# Tuning a minibinder against FliJ

The target is the flagellar protein FliJ from Spirochaetales.

Target sequence: MKRFRFNLEKLLELRRFAEEEAERELARAIGELSELERRLASLAEERVQVARERFSHPHSVAELRHLELYLLRLDQQKEKLLEAMAIASQNVERARQNYLEASRDKRVVEKLKEKKHSQYRKELFKEETRLLDDLGGRKRPLLSDAPEERSL

Starting binder: MSKRERLIAEGRRLREDYIRKAKKVGDEDELIDLFIDLLNDFADVVEEIEDDDDDDDDDDDDEDLEKLIAAFYEAFFKALREQLKRLRQ

This is the structural model for those sequences.
């Protein structure tokens, strides 16, 4: 009967696939945020170097003008990075919630499979106990019985 | 009554029972335990329907039953998600 094939194994495989897909999306979102964080750190180091150069010795008016323009460009880049990081952070949180949901769904099906398997083993054990009681009560030679029925 | 009709009636009943019980709980762990009971009861219904020899010659297609079973599992997970959203508010 096809009932067994649809049951828990197919359901579990669908939930595993959903969890794996959500995990990949989370890893992608984290990677995007981490890259932006690295770019921001690099930008912050550049700003420190400009400040160090500005105050390390006297500069001409032309040199100070170039430093000021470069700082303005760094500040504009910083503002754009901060905006992108806010969006990327929201994407990470959304992907994290999706992953937790998919992981919960998979774990629920795993618990169901364990519950069903435990129920099956209990029924099998009850049947074996009944068979052993019948055999023990009979105390007759069982060698003439068909071996296939005893290979449970 | 056909295997399909029995499955629909029992699946709907189990889903409604879950939703009714779930509205009374405020704990996610208990909500999930109730949901596992729903899934287990539905799996038992599927097993009972396939053990019924009377319905083998009915107009039910095994492939159609498999699709219906899958649809009920998806509906059950949707109900779980809705109840979990309720608790987070």
């Amino acid at each position: 009967m096809k009932r067994f094939r649809f049951n828990l194994e197919k359901l579990l495989e669908l939930r595993r696939f959903a969890e794996e897909e959500a995990e990949r999306e989370l890893a992608r979102a984290i990677g995007e945020l981490s890259e932006l964080e690295r770019r921001l750190a690099s930008l912050a180091e550049e700003r420190v170097q400009v400040a160090r150069e500005r105050f390390s010795h006297p500069h001409s008016v032309a040199e100070l003008r170039h430093l000021e323009l470069y700082l303005l460009r760094l500040d504009q880049q910083k503002e754009k990075l901060l905006e992108a990081m806010a969006i990327a952070s929201q994407n990470v949180e959304r992907a994290r919630q999706n992953y937790l949901e998919a992981s919960r769904d998979k774990r629920v099906v795993e618990k169901l499979k364990e519950k069903k398997h435990s129920q099956y083993r209990k029924e099998l054990f009850k049947e074996e106990t009944r068979l052993l009681d019948d055999l023990g009560g009979r105390k007759r030679p069982l060698l003439s019985d068909a071996p296939e029925e005893r290979s449970l | 009554m056909s295997k399909r009709e029995r499955l629909i009636a029992e699946g709907r009943r189990l889903r409604e029972d879950y939703i009714r019980k779930a509205k009374k709980v405020g704990d996610e762990d208990e909500l999930i335990d109730l949901f596992i009971d729903l899934l287990n009861d539905f799996a038992d219904v599927v097993e009972e329907i396939e053990d019924d020899d009377d319905d083998d010659d009915d107009d039910d297609d095994d492939e159609d039953l498999e699709k219906l079973i899958a649809a009920f599992y998806e509906a059950f997970f949707k109900a779980l998600r809705e109840q979990l959203k309720r608790l987070r508010q």

All structures and effects on binding here are a model's predictions, not measurements.

## Design 1: L39Y/E74D

Binder Leu39, on helix 2, rested against target Leu112, while Glu74, on helix 3, formed a salt bridge with target Arg15. With both substituted, the design underperformed the start by a wide margin in silico. Asp74 kept the bridge, and Tyr39 added contacts with target Leu11 and Leu8, including a hydrogen bond to the latter's backbone. The binder shifted, however, perhaps to accommodate the ring.

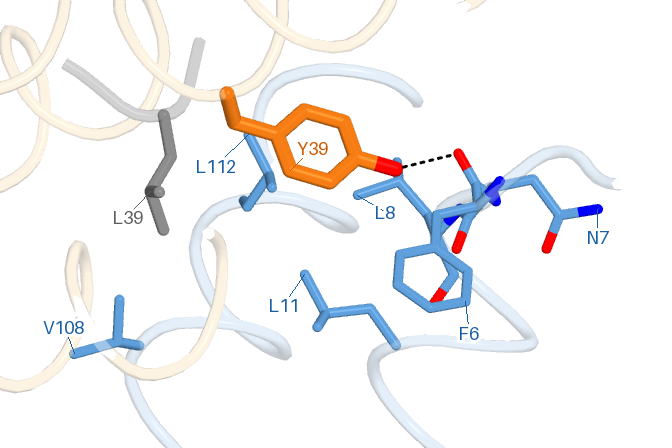
L39Y near target Leu8, Leu11 and Leu112, with the old side chain gray, the new one orange and target residues blue. Dashes in these pictures mark polar contacts in a single prediction; the discussion ignores those that don't recur across predictions.

## Design 2: L39P/E66N

Leu39 was replaced again, along with Glu66, which grazed target Phe6. This pair also badly underperformed the start in silico. The binder took a different pose, with Pro39 only brushing target Leu8 and Asn66 target Lys10. Proline tends to disrupt helices, making it the likelier cause.

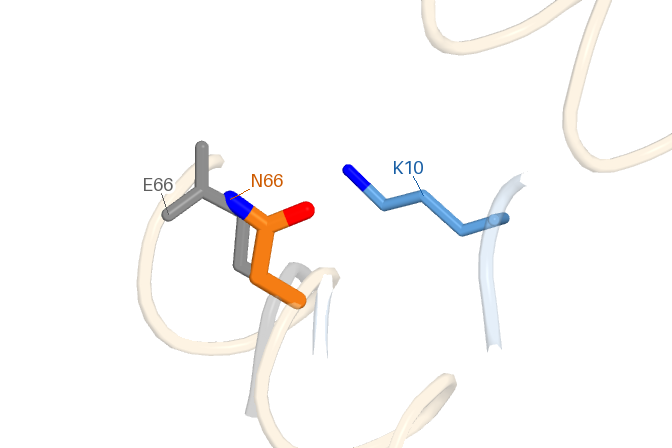
E66N near target Lys10, with the old binder laid onto the new pose.

## Design 3: D37N/E50D/F77L/L84N

Binder Asp37 paired with target Lys115, Phe77 lay across target Arg15, Asp105 and Val109, and Leu84 leaned on target Arg104. Glu50 had no stable partner. The variant fell far short of the start in silico, and the model could not place it reliably. Removing a charge and weakening hydrophobic packing together may have been too much.

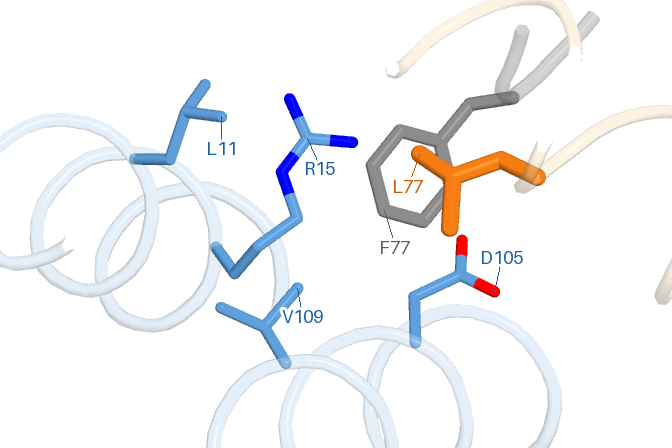
F77L with target Leu11, Arg15, Asp105 and Val109.

## Design 4: N40S/A43S

On helix 2, Asn40 touched target Leu112 and Lys115 and hydrogen-bonded to Lys116, which binder Ala43 just reached. The double serine outperformed the start in silico and became the best design so far. Ser40 bonded to Lys116 through an additional backbone interaction, Ser43 lightly touched target Leu8 and Lys116, and binder Asp51 gained a salt bridge with target Arg5. A smaller residue at 40 may have let the helix settle more comfortably.

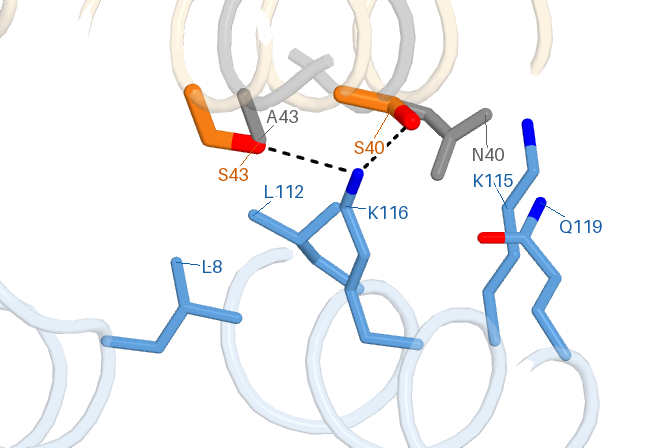
N40S/A43S near target Leu8, Leu112, Lys115 and Lys116.

## Design 5: D37E/D44N/E50A/D53H

Binder Asp37 and Asp44 formed salt bridges with target Lys115 and Lys116. Glu50 lay along target Phe4 and Arg5, bonding to the backbone of Arg5 and Phe6, while Asp53 sat free in a loop. In silico, the result matched the best design so far and was not kept. Glu37 hardly reached Lys115, Asn44 hydrogen-bonded to Lys116, and Ala50 retained only Phe4. The original polar contacts seemed dispensable, though a new bridge from binder Asp57 to target Arg3 may have compensated.

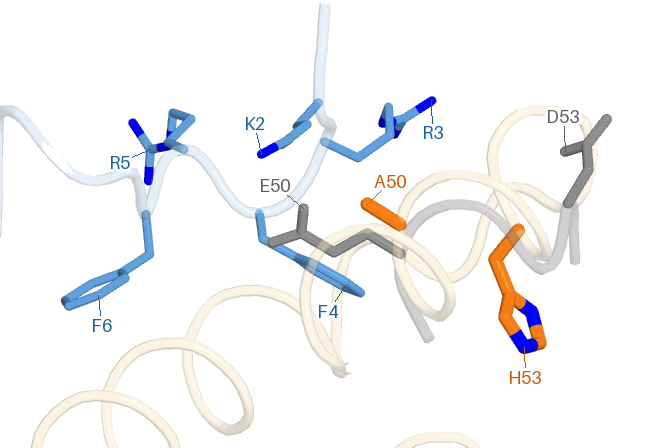
E50A/D53H near target Arg3, Phe4, Arg5 and Phe6.

## Design 6: S40G/S43A

Binder Ser40 hydrogen-bonded to target Lys116, and Ser43 skimmed target Leu8 and Lys116. Removing both hydroxyls made little difference in silico, and the serines stayed. In a shifted pose, Gly40 lost those bonds and Ala43 grazed target Phe4. This suggests that design 4 owed more to shedding asparagine's bulk than to new hydrogen bonds.

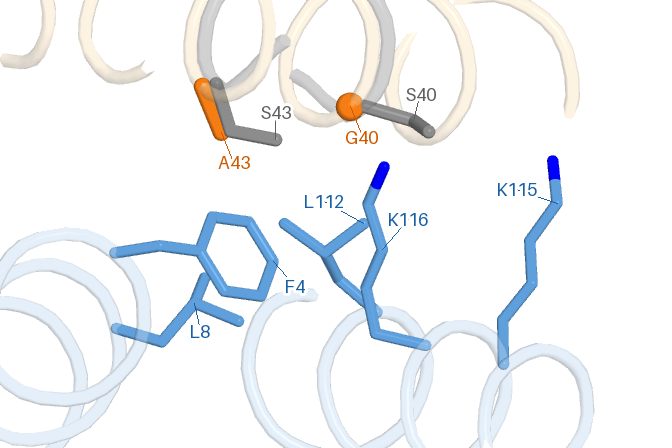
S40G/S43A near target Leu8, Leu112 and Lys116.

## Design 7: L39F/F77Y

Binder Leu39 met target Leu112, and Phe77 covered target Arg15, Asp105 and Val109. Enlarging both gave a variant that underperformed the best design so far in silico. Phe39 still met Leu112, while Tyr77 bonded to the Asp105 backbone but lost Val109. The pose moved, so either larger side chain may have crowded the interface.

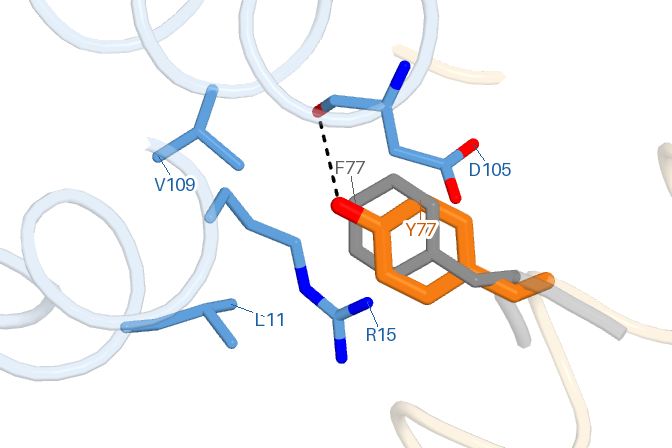
F77Y with target Leu11, Arg15, Asp105 and Val109.

## Design 8: I32W/D59Y

Ile32, on helix 2, lay against target Arg104, whereas Asp59 had no lasting contact. The design underperformed in silico, leaving design 4 in place. Trp32 reached target Val108 as well as Arg104, and Tyr59 found no partner. The binder shifted, separating its Phe77 from target Val109 and its Leu84 from Arg104, plausibly because of tryptophan's bulk.

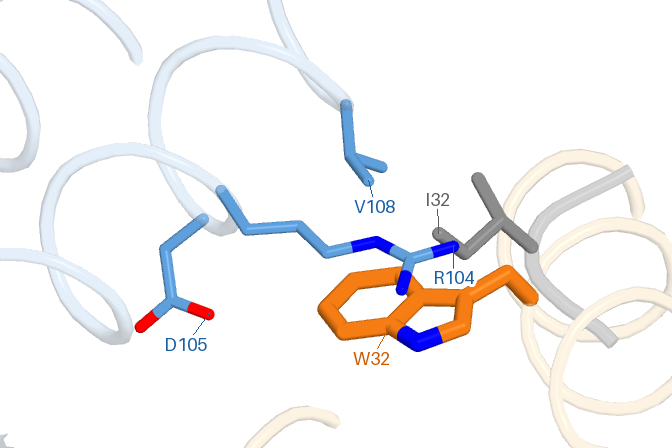
I32W with target Arg104, Asp105 and Val108.

## Design 9: A70L/R81H

On helix 3, Ala70 made no consistent contact. Arg81 formed salt bridges with target Glu101 and Asp105 but sat near the similarly charged target Arg15. This pair outperformed design 4 in silico and became the best design so far. Leu70 reached target Phe6 and Leu14, while His81 hydrogen-bonded to both acids. Added hydrophobic burial, reduced repulsion or both could explain the gain.

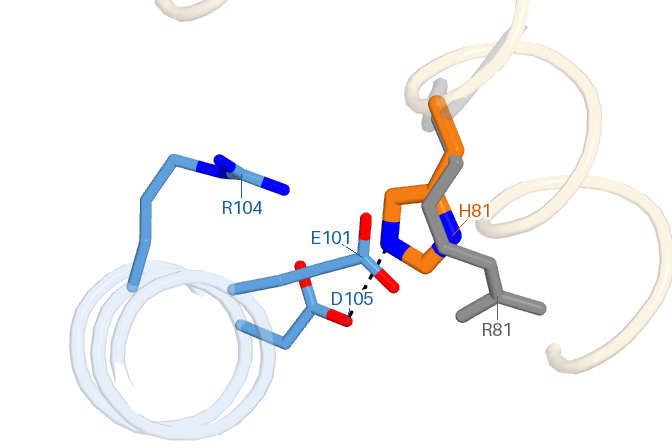
R81H with target Glu101, Arg104 and Asp105.

## Design 10: V46I/E47D

Binder Val46 and Glu47 made glancing contacts with target Phe6 and Lys2, respectively. The variant ran level with the best design so far in silico and was set aside. Neither new residue held onto the target, suggesting that these positions contributed little in this setting.

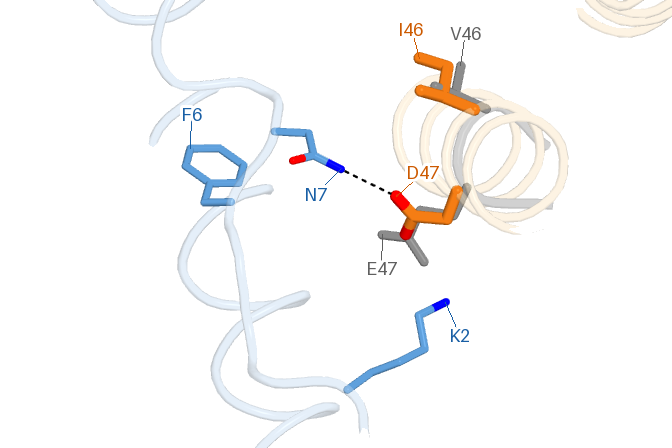
V46I/E47D near target Lys2, Phe6 and Asn7.

## Design 11: L39F/E47Q/D55E/D62S

Binder Leu39 touched target Leu112, Glu47 brushed target Lys2, Asp55 paired with target Arg3, and Asp62 lay against target Phe4. In silico, the combination heavily underperformed design 9. Phe39 contacted target Leu8, Leu11 and Leu112, but Gln47 only grazed Arg3, and positions 55 and 62 lost their partners. Those losses, or crowding at 39, may have outweighed the extra packing.

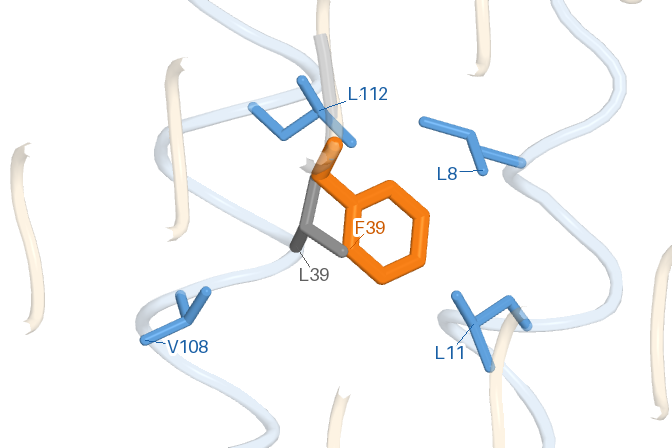
L39F with target Leu8, Leu11, Val108 and Leu112.

## Design 12: D37S/E74N/H81Y/L84M

Binder Asp37 and Glu74 bridged to target Lys115 and Arg15, His81 bonded to target Glu101 and Asp105, and Leu84 met target Arg104. These substitutions underperformed the best design so far in silico. Both salt bridges vanished, Tyr81 held only Asp105, and Met84 stayed on Arg104. Since the Lys115 bridge had been lost harmlessly in design 5, the changes on helix 3 are the likelier cause.

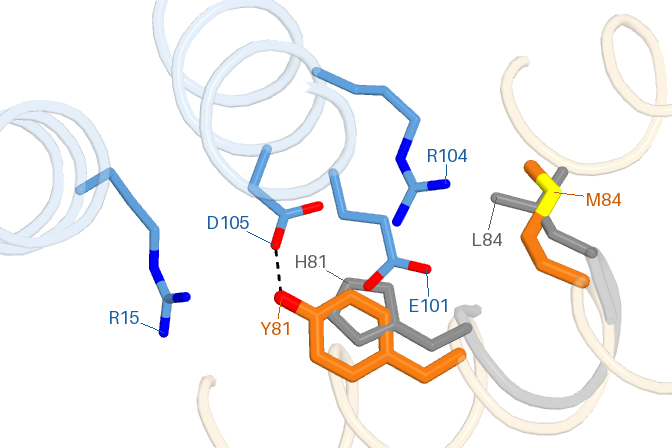
H81Y/L84M with target Arg15, Glu101, Arg104 and Asp105.

## Design 13: V25I/E47D/D53P/Y73A

Binder Tyr73 lay against target Phe6 and Leu11, and Glu47 skimmed target Lys2. Loop residues Val25 and Asp53 had no regular partners. The design outperformed design 9 in silico, and all four substitutions were carried forward. Ala73 kept Leu11, while binder Asp47 and Ser43 hydrogen-bonded to target Asn7. E47D had made no such bond in design 10, so removing the tyrosine ring may have let this target loop move closer, though the other substitutions could also have contributed.

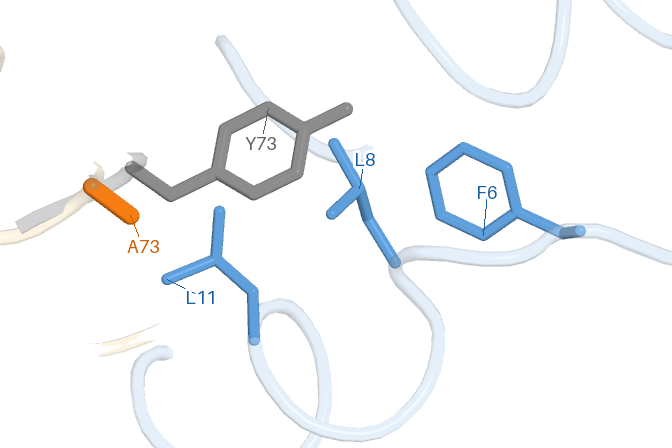
Y73A with target Phe6, Leu8 and Leu11.

## Design 14: V46T/E48P/F77L/R88A

Binder Val46 touched target Asn7, and Phe77 spanned target Leu11, Arg15, Asp105 and Val109. Arg88 sat near the positive target Arg104, and Glu48 was unengaged. The variant underperformed design 13 in silico. Thr46 bonded to Asn7 and Ala88 removed the repulsion, but Leu77 reached only Arg15 and Val108, and binder Phe35 lost Val108. Poorer packing or a proline within helix 2 could be responsible.

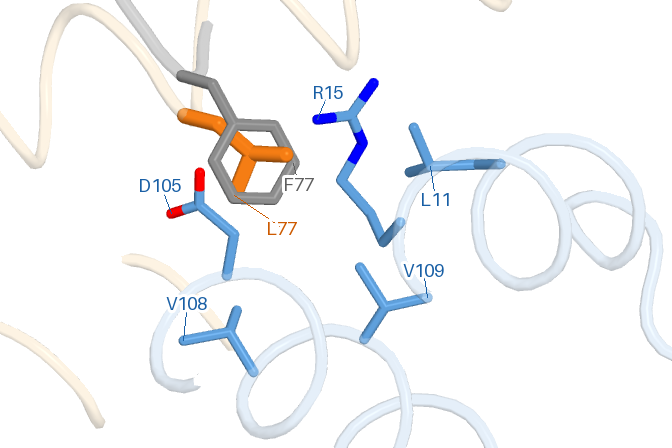
F77L with target Leu11, Arg15, Asp105, Val108 and Val109.

## Design 15: I32L/F35Y/L39K/L80M

Binder Ile32, Phe35 and Leu39 lined up against target Arg104, Val108 and Leu112, while Leu80 just touched target Asp105. This set drastically underperformed the best design so far in silico, yielding no dependable pose. A lysine forced against hydrophobic Leu112 is the most plausible cause, although it was not tested alone.

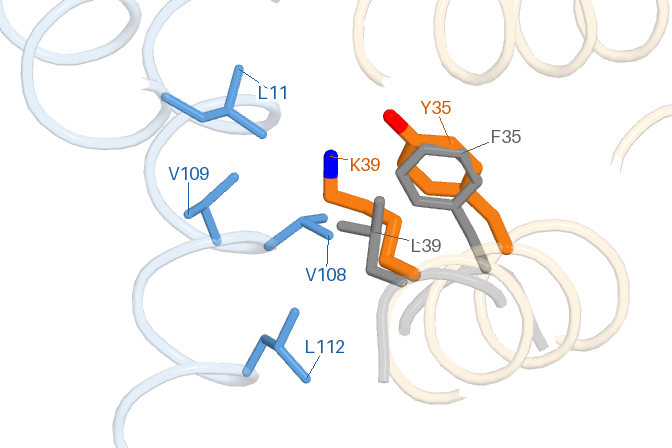
L39K/F35Y with target Leu11, Val108, Val109 and Leu112.

## What the predictions favor

Design 13 was the best overall. Carrying V25I/N40S/A43S/E47D/D53P/A70L/Y73A/R81H, it far outperformed the start in silico, with a confidently predicted interface.

Final binder: MSKRERLIAEGRRLREDYIRKAKKIGDEDELIDLFIDLLSDFSDVVDEIEDDPDDDDDDDDDEDLEKLILAFAEAFFKALHEQLKRLRQ

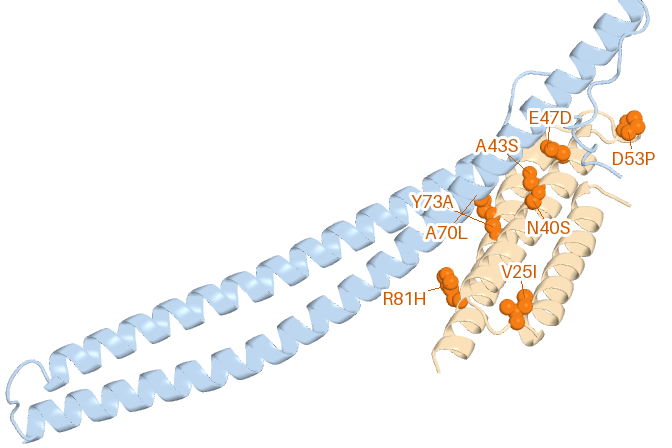
The final complex, with the target pale blue, the binder pale orange and side chains that differ from the start as orange spheres.

The predictions favor a closely fitted hydrophobic center: binder Phe35 on target Val108, Leu39 on Leu112, and Phe77 between Leu11 and Val109. Every design that replaced Leu39 or Phe77 underperformed, though always with other substitutions present. Binder Leu70 extended this surface to target Leu14, with a small Ala73 beside it, while Ile32 and Leu84 flanked target Arg104.

Around that center, the predictions favor a small residue at binder position 40, short polar side chains at 43 and 47 facing target Asn7, an acid at 74 for target Arg15, and histidine at 81 for target Asp105. The salt bridges to target Lys115 and Lys116 appeared more negotiable.

The changes to avoid appear to be aromatic rings or a charge at binder position 39, tryptophan at 32, a larger or smaller residue at 77, and prolines inside helix 2. Extra contacts were often no help when they came with a displaced pose.